# Fitting a nanobody to a charged surface of TCHQD

A surface crowded with charged side chains poses an awkward problem for a binder. Glutamates and arginines are already well served by water, so anything that covers them must offer good partners in return. The site considered here, on the glutathione S-transferase TCHQD from Arabidopsis thaliana, is mostly helical and mixes both kinds of charge with a few nonpolar residues.

The target sequence: MQLYHHPYSIDSQRVRLALEEKGIDYTSYHVNPITGKHMDPSFFRMNPNAKLPVFRNGSHIILDTIEIIEYLERIAEVSSGIEDATFNREVVEWMRKIREWESKLFTLAHIPDNRRLYVSKFLRMVVIARMAESPDLASAYHRKLREAYDTEDKLKDPGALRRSKDHLLRLLDEVETKLEGTTYLAGNEFSMADVMLIPVLARLSLLDLEEEYISSRKNLAEYWALVRRRPSYKKVIGRYFNGWRKYATLVKTWMFVRVRSLLRKY

The starting binder, a nanobody of 123 residues: QVQLQESGGGLVQPGGSLRLSCAASGFTFSSYAMSWVRQAPGEGREWVSSISGRGGSTYYADSVKGRFTIARDNVKNTLYLLMDSLKSDDTAVYYCARDYRYSGSYDEYFDYWGQGTQVTVSS

Predicted complex (target, then binder):
């Protein structure tokens, strides 16, 4: 089993947490989306939406995060010989609800405008270069270029940013209320609903927003402390949020983008 | 409120084809797996086919595999069942159902159902 991902991608973290919690072995391939590596023609042919993660088991390719987790649930059931109903109604409802929050817009809104626009321009130029290099993929690259412009338009719209924030606040209030009665999101046992939520909280921590969004909610704060003690969290997220790896990744990524932009080599 | 409305049923001769549609409203259609379930006269409900929320995975009962095709249009919020090579055994009321599981399975997690559309295969 192979996973193409980046350690700081929310959906990548979701799939990796599911794999670790189920004890499923996989081969990890890092693809950094800020450098535009997910737009390379060989990767794009396998994944024309250029989204992470990409899960592969032999000839079977799965691109959707929840679909990947559902597949992993079936593998775990077959391997154990015991049908495990970890996907109950409440788990599925939480997974869908959490996925509906748009993390990309929220994340980009918390990056300084000059740095954000610099990276956005770089990625648009990468897409344009790839369209010229691979005419057979031009239609798919053109779609990605249009998506990049649409994202920039949304970042200029205060209403879109406010709606993204308001959506997150409502989600966390629902989570806070639920955690009053249960240890984990969908009950007193860890489930795939928690796998969907933990990377959202980790993103808030990465953006230095814990106090505003997490610590302000007593039950959510206790939950956040609890789930960070899990071995899966430490391996998938905690390892990459420790200063030297985070710092090295930021420096390497920024130098790559700046050097390529200065040399006009996209 | 969730609403599912089936259409496209009718009378057809053996070997004929029909296309069923299910219009969905009141929920985020693309977030849910959808299923077709049928009920023949005097019989229990029989799962027919399922499709994942994004349409990437499809599942079929052995009795319809190779003859039926499930599809969805997440822009029009519509679920489809293309039925080819129809047999008299396919005569049933066909229901559109919302599935809890993201990809269809033999374990049924259906919370909302349409009113059904009649399919009759008769010479």
């Amino acid at each position: 089993m192979q996973l193409y991902h980046h350690p700081y991608s929310i959906d990548s973290q979701r799939v990796r947490l599911a794999l670790e919690e189920k004890g499923i072995d996989y081969t990890s391939y890092h693809v950094n989306p800020i450098t535009g590596k997910h737009m390379d023609p060989s990767f794009f042919r396998m994944n024309p939406n250029a989204k992470l993660p990409v899960f592969r088991n032999g000839s079977h390719i799965i691109l959707d995060t929840i679909e990947i987790i559902e597949y992993l649930e079936r593998i775990a059931e077959v391997s154990s010989g015991i049908e495990d109903a970890t996907f109950n109604r409440e788990v599925v409802e939480w997974m869908r609800k959490i996925r509906e929050w748009e993390s990309k817009l929220f994340t980009l809104a918390h990056i300084p405008d000059n740095r954000r626009l610099y990276v956005s321009k770089f990625l648009r130029m990468v897409v344009i270069a790839r369209m010229a290099e691979s005419p057979d993929l031009a239609s798919a690259y053109h779609r990605k270029l249009r998506e990049a412009y649409d994202t920039e338009d949304k970042l200029k719209d205060p209403g879109a940013l406010r709606r993204s924030k308001d959506h997150l606040l409502r989600l966390l209030d629902e989570v806070e209320t639920k955690l009053e009665g249960t240890t984990y999101l969908a009950g007193n046992e860890f489930s795939m609903a928690d796998v969907m939520l933990i990377p959202v909280l980790a993103r808030l921590s990465l953006l230095d927003l814990e106090e505003e969004y997490i610590s302000s909610r007593k039950n959510l704060a206790e939950y956040w402390a609890l789930v960070r003690r899990r071995p899966s969290y430490k391996k998938v997220i905690g390892r990459y949020f420790n200063g030297w790896r985070k710092y090295a990744t930021l420096v390497k990524t920024w130098m790559f983008v700046r050097v390529r932009s200065l040399l006009r080599k996209y | 409120q969730v609403q599912l409305q089936e259409s496209g049923g009718g009378l057809v001769q053996p070997g004929g084809s029909l296309r069923l549609s299910c219009a969905a409203s009141g929920f985020t259609f693309s977030s849910y797996a959808m299923s077709w379930v049928r009920q023949a006269p005097g019989e229990g409900r029989e799962w027919v086919s399922s499709i994942s929320g994004r349409g990437g995975s499809t599942y079929y009962a052995d009795s319809v595999k190779g003859r039926f095709t499930i599809a969805r249009d997440n822009v029009k919020n519509t679920l489809y069942l293309l039925m080819d090579s129809l047999k008299s055994d396919d005569t049933a009321v066909y229901y559109c159902a919302r599935d809890y599981r993201y990809s269809g399975s033999y374990d049924e997690y259906f919370d909302y159902w349409g009113q059904g559309t009649q399919v009759t295969v008769s010479s």

All structures and effects on binding are computed, not measured, and reflect how a structure prediction judges the interface. Residues are numbered sequentially along each chain, not by an antibody scheme, and CDR1, CDR2 and CDR3 are the nanobody's binding loops. Each round makes replacements in the parent sequence, meaning the best binder so far. At the outset, the calculation cannot place the nanobody reliably on the target.

## Round 1: Arg54Ser, Gly56Ser and Ser57Tyr

The CDR2 replacements Arg54Ser, Gly56Ser and Ser57Tyr leave predicted binding as poor as before. They remove a positive charge, restrict a flexible position and add an aromatic ring. Neither version settles into a dependable pose, so there are no contacts to compare, and the parent sequence stays.

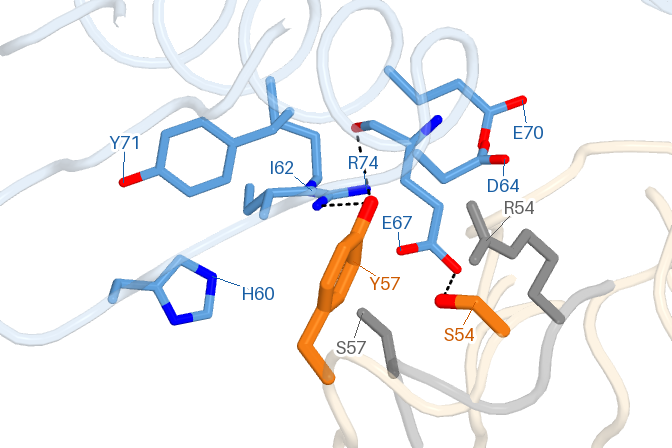
Ser57Tyr and Arg54Ser, with old side chains in gray, new ones in orange and target residues, including His60, Asp64 and Glu67, in blue. Dashes in these pictures mark polar contacts in a single prediction; only those that persist from model to model count as bonds in the text.

## Round 2: Arg54Ser and Tyr106Trp

Pairing Arg54Ser with Tyr106Trp in CDR3 is expected to give an equally poor binder. Its placement remains uncertain, so no contact speaks for either the smaller residue at 54 or the larger ring at 106. Despite the tie, this variant becomes the parent sequence, carrying Ser54 and Trp106 forward.

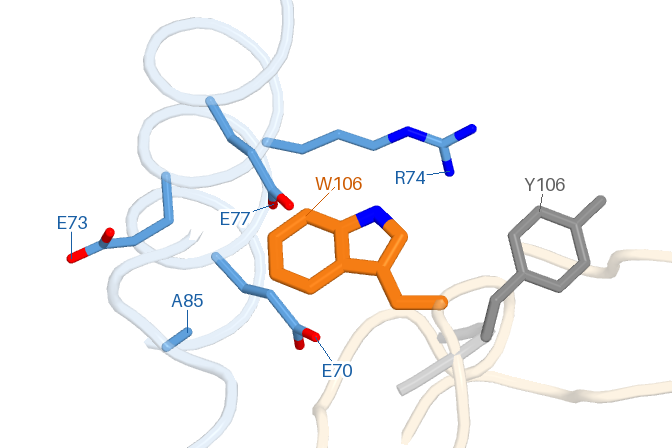
Tyr106Trp, shown with target residues Glu70, Glu73, Arg74 and Glu77.

## Round 3: Gly53Ser and Trp106Tyr

The calculation neither favors nor disfavors Gly53Ser combined with Trp106Tyr. Adding a hydroxyl to CDR2 while restoring the original CDR3 tyrosine still yields no trustworthy arrangement of the two proteins. Neither replacement is kept.

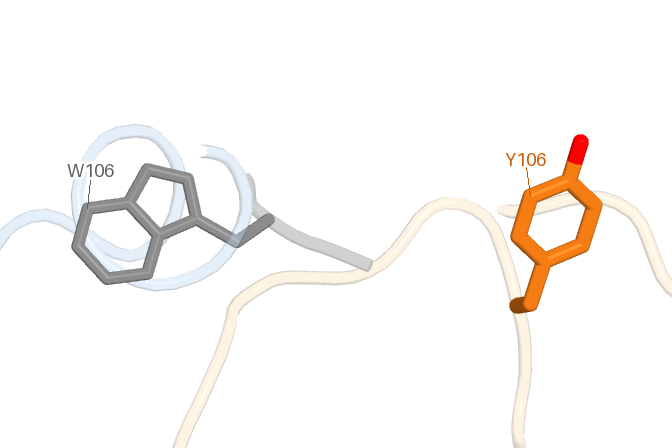
Trp106Tyr, with the old binder laid onto the new pose and no target residue near enough to draw.

## Round 4: Trp106Tyr, Asp107Lys and Glu108Pro

With Trp106Tyr, Asp107Lys and Glu108Pro, expected affinity remains just as low. CDR3 loses two acidic side chains and gains a positive charge and a rigid proline, yet its position on the target stays unresolved. The parent sequence is unchanged.

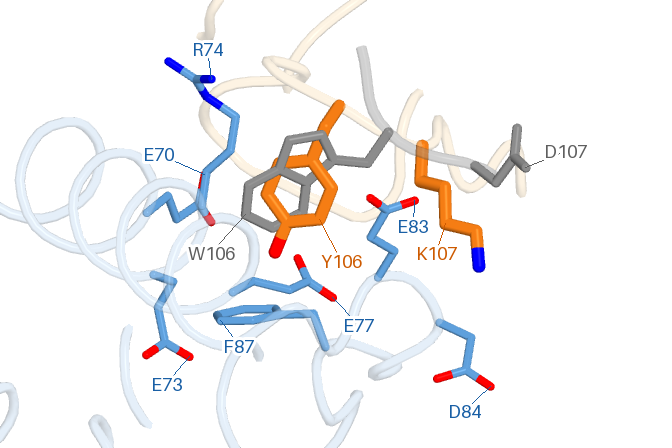
Trp106Tyr and Asp107Lys, with target residues including Arg74, Glu77, Glu83 and Phe87.

## Round 5: Tyr100Phe and Trp106Tyr

Tyr100Phe together with Trp106Tyr makes no difference to the poor predicted binding. Phenylalanine keeps the ring at binder position 100 and drops the hydroxyl, but without a reliable pose this says little about either group. The variant is set aside.

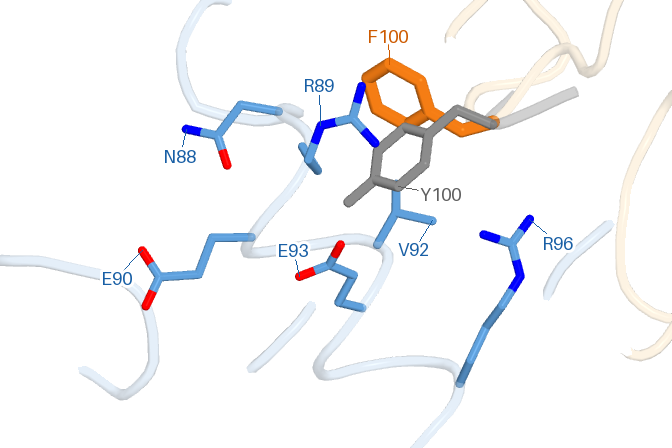
Tyr100Phe, with target residues including Arg89, Val92, Glu93 and Arg96.

## Round 6: Ser105Asp, Trp106Tyr and Asp107Lys

The variant carrying Ser105Asp, Trp106Tyr and Asp107Lys is expected to be a stronger binder, and it becomes the parent sequence. There is now a pose clear enough to read. The binder's Asp105 forms a salt bridge, a close pairing of opposite charges, with target Arg74, and its Tyr106 rests against the same arginine. Binder Lys107 has no consistent partner.

Both Tyr106 and Lys107 appear in round 4 without benefit, which suggests that the new salt bridge helps. That variant also carries Pro108, however, so the comparison does not isolate Asp105, and the credit belongs to the combination.

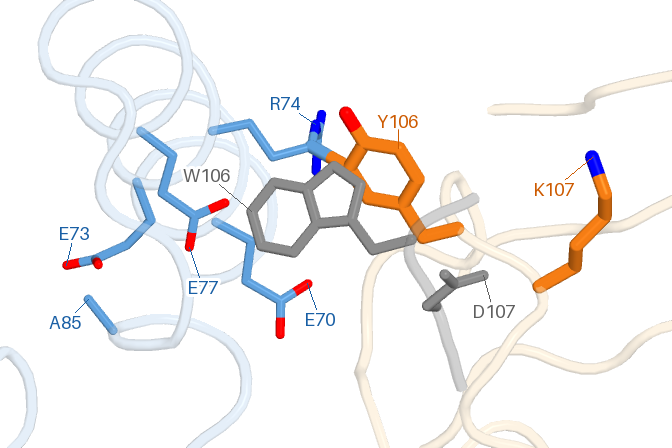
Trp106Tyr and Asp107Lys, with target residues including Glu70, Arg74 and Glu77.

## Round 7: Asp105Ser and Lys107Arg

Predicted binding stays about level after Asp105Ser and Lys107Arg. Serine cannot form the salt bridge to target Arg74, while arginine preserves the positive charge at binder position 107. The pose becomes uncertain, so contacts do not explain the tie, though it hints that an acid at 105 is dispensable. The parent sequence is retained.

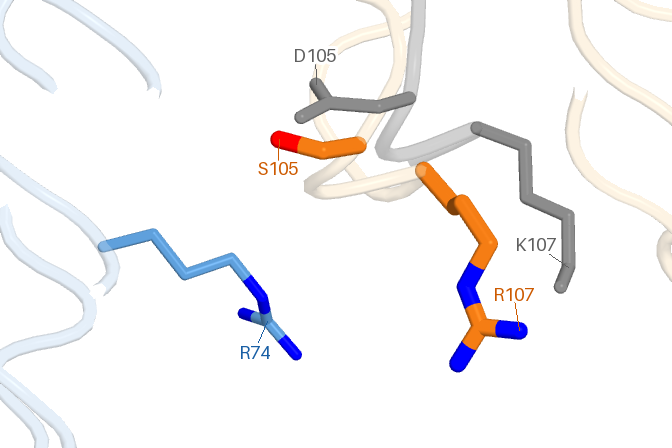
Lys107Arg and Asp105Ser, shown with target Arg74.

## Round 8: Ser54Tyr, Asp105Ser and Lys107Asp

Together, Ser54Tyr, Asp105Ser and Lys107Asp are expected to reduce affinity, and they are not adopted. In the parent sequence, Ser54 hydrogen bonds to target Glu67 and Asp105 pairs with target Arg74, whereas the variant has no well-defined placement. Tyrosine may be too long to put its hydroxyl where serine does. The other two replacements undo much of round 6, though, and could equally account for the loss.

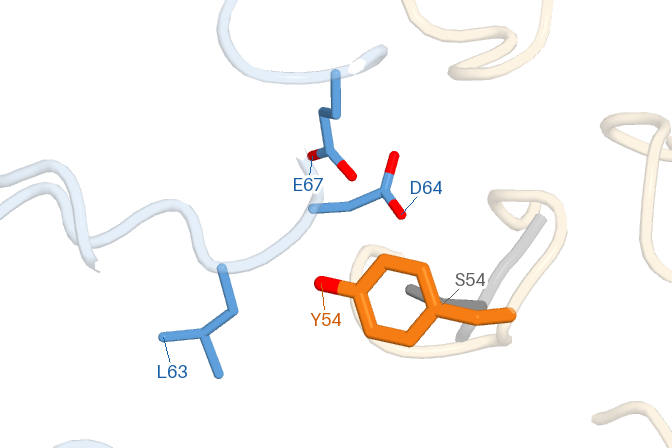
Ser54Tyr, shown with target residues Leu63, Asp64 and Glu67.

## Round 9: Tyr100Gln and Tyr106Asp

Tyr100Gln with Tyr106Asp is strongly disfavored by the calculation. In the parent sequence, Tyr100 lies against target Arg89, Val92 and Glu93. It also hydrogen bonds to Glu93 and the backbone of Arg89, while its own backbone bonds to target Arg96. Binder Tyr106 leans on target Arg74.

With both rings gone, no dependable pose remains. A plausible reading is that broad aromatic faces suit these arginines and the neighboring valine better than smaller polar groups do, even an acid that might pair with Arg74. The two effects cannot be separated, and both tyrosines stay.

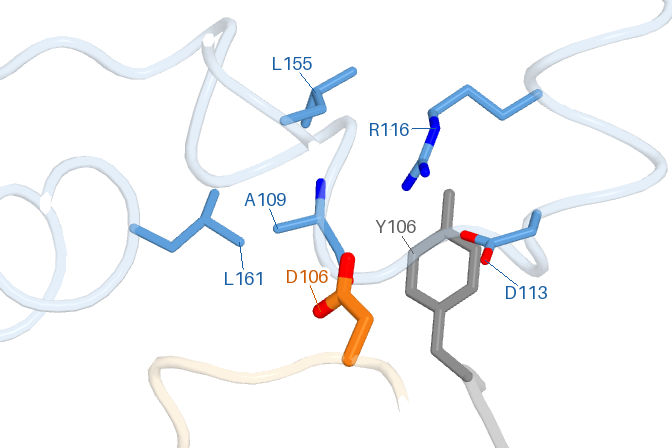
Tyr106Asp, with the old binder laid onto the new pose and target residues including Asp113, Arg116 and Leu155.

## Round 10: Asp105Ser, Lys107Asp and Tyr109Trp

Predicted binding is much weaker with Asp105Ser, Lys107Asp and Tyr109Trp, so the parent sequence stands. Its Tyr109 touches target Phe87, a ring that offers nonpolar contact amid the charges. The variant gives up the salt bridge to target Arg74 and cannot be placed reliably. Round 8 shares the changes at 105 and 107 and suffers less, so tryptophan may fit poorly beside Phe87, but it is not tested alone.

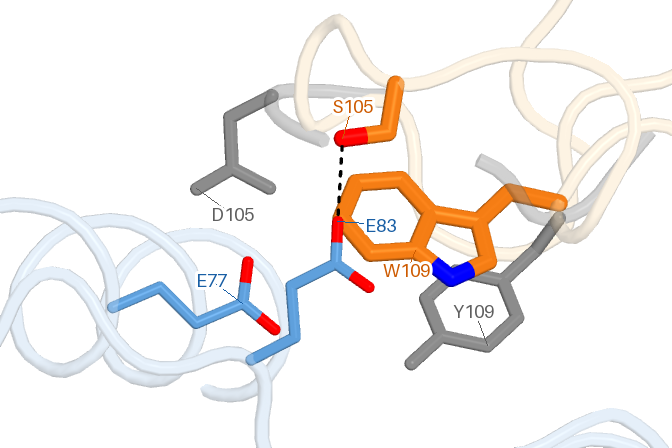
Tyr109Trp and Asp105Ser, with the old binder laid onto the new pose and target residues Glu77 and Glu83.

## Round 11: Tyr102Trp, Asp105Ser and Lys107Asp

A nanobody with Tyr102Trp, Asp105Ser and Lys107Asp is expected to be a far weaker binder and is discarded. In the parent sequence, Tyr102 nestles among target Asp64, Ile66, Glu67 and Arg99, hydrogen bonding to Asp64 and, through its backbone, to target Glu70. Such a closely surrounded position may have no room for tryptophan. That remains an inference, since the new pose is unreliable and the same two reversions accompany the larger ring.

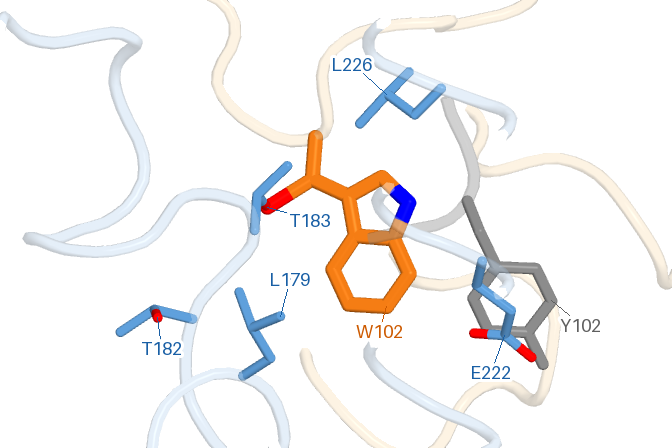
Tyr102Trp, with the old binder laid onto the new pose and target residues including Leu179, Thr182 and Glu222.

## Round 12: Gly53Ser, Ser103Thr, Asp105Tyr and Glu108Pro

The replacements Gly53Ser, Ser103Thr, Asp105Tyr and Glu108Pro are expected to enhance affinity, and all four enter the parent sequence. Where binder Gly53 makes no lasting contact, serine hydrogen bonds to target Glu67 through both side chain and backbone. Binder Thr103 preserves what serine does there, touching target Glu67 and Glu70 and hydrogen bonding to the latter. Tyr105 trades the salt bridge for packing against target Arg74, whose flat charged group suits an aromatic ring. Binder position 108 has no steady partner before or after, although proline may stiffen the loop.

Neighbors adjust too. Target Glu67 gains a hydrogen bond from the backbone of binder Ser54 and loses the one from Ser57. Binder Tyr102 leaves target Asp64 and picks up Val92 and Arg96. No single replacement can claim the gain, and Gly53Ser and Glu108Pro bring no evident benefit in the combinations of rounds 3 and 4.

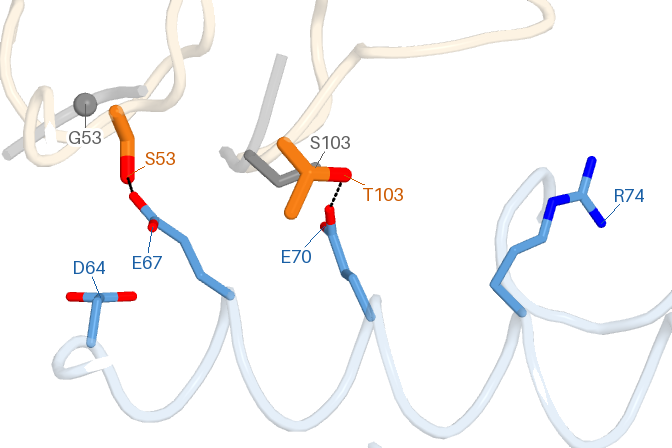
Ser103Thr and Gly53Ser, shown with target residues Asp64, Glu67, Glu70 and Arg74.

## Round 13: Tyr100Trp and Tyr106Trp

Introducing Tyr100Trp and Tyr106Trp weakens predicted binding. In the parent sequence, Tyr100 sits against target Phe87, Arg89 and Val92, and Tyr106 against target Arg74. With the larger rings, the pose is no longer dependable. Aromatic character alone seems insufficient, and size or shape probably matters at one or both positions. The tyrosines are kept.

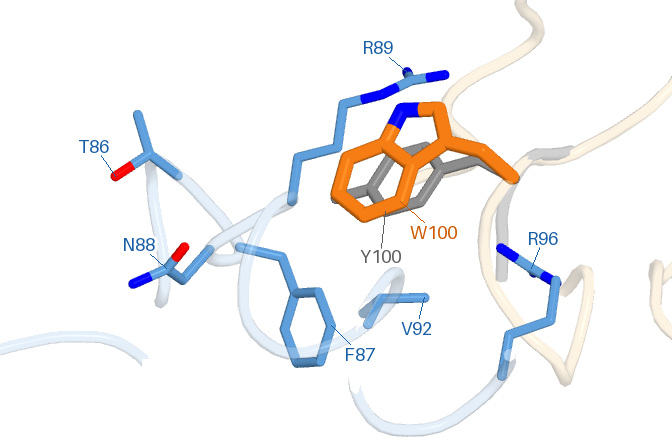
Tyr100Trp, with target residues including Phe87, Arg89, Val92 and Arg96.

## Round 14: Ser57Asn

On its own, Ser57Asn leaves expected affinity essentially unchanged. The serine has no stable contact, whereas asparagine touches target His60 and hydrogen bonds to the backbone of target Ile61. Binder Tyr59 also reaches His60, and binder Tyr100 regains its contacts with target Glu93.

Meanwhile, packing is lost between binder Ser31 and target Arg96 and between binder Tyr102 and target Val92. A close approach of like charges, binder Arg98 and target Arg89, also disappears. Gains and losses may roughly cancel, and the parent sequence keeps Ser57.

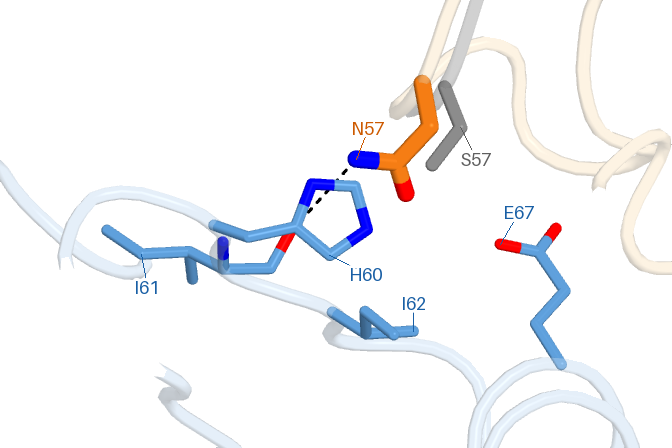
Ser57Asn, shown with target residues His60, Ile61, Ile62 and Glu67.

## Round 15: Ser52Tyr

The single replacement Ser52Tyr is expected to reduce affinity sharply and is not kept. Binder Ser52 fits against target Glu67 and hydrogen bonds to it, while the tyrosine variant has no reliable placement. Here the loss can be assigned to one position. The ring probably crowds the glutamate and disturbs the neighboring serines that also hold it.

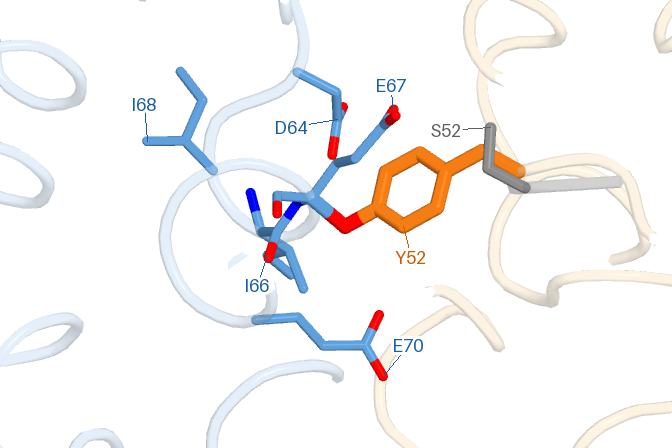
Ser52Tyr, with target residues including Asp64, Ile66, Glu67 and Glu70.

## The final design and what the target wants

The best design overall comes from round 12: QVQLQESGGGLVQPGGSLRLSCAASGFTFSSYAMSWVRQAPGEGREWVSSISSSGGSTYYADSVKGRFTIARDNVKNTLYLLMDSLKSDDTAVYYCARDYRYTGYYKPYFDYWGQGTQVTVSS

It differs from the start by Gly53Ser, Arg54Ser, Ser103Thr, Ser105Tyr, Asp107Lys and Glu108Pro. The calculation favors it over the starting nanobody by a wide margin, although its predicted interface is still weak.

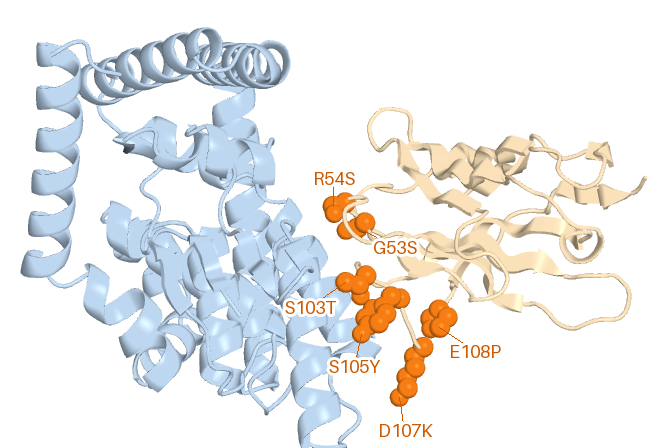
The whole final complex, with the target in pale blue, the binder in pale orange and side chains that differ from the start as orange spheres.

Opposite the target's Glu67 and Glu70, the predictions favor small hydrogen bond donors. Binder Ser52, Ser53 and Ser54 gather around Glu67, while Thr103 and the backbone of Tyr102 hold Glu70. Short side chains probably let hydroxyls and backbone groups approach together and replace the water that these acids lose.

Opposite the arginines and nonpolar residues, the predictions favor tyrosine. Binder Tyr100 covers target Phe87, Arg89 and Val92, and Tyr102 spans target Ile66, Glu70, Val92 and Arg96. Binder Tyr105 and Tyr106 lie against target Arg74, and Tyr109 meets Phe87. In CDR1, Ser31 and Tyr32 add contact with target Arg96. Salt bridges join binder Lys107 to target Glu83 and binder Asp111 to target Arg89, though neither is tested in isolation.

The clearest thing to avoid is bulk at binder position 52. With less certainty, because the replacements come in groups, the predictions also disfavor tyrosine at 54, tryptophan at 100, 102, 106 or 109, losing the rings at 100 and 106 together, and returning to Ser105 with Asp107.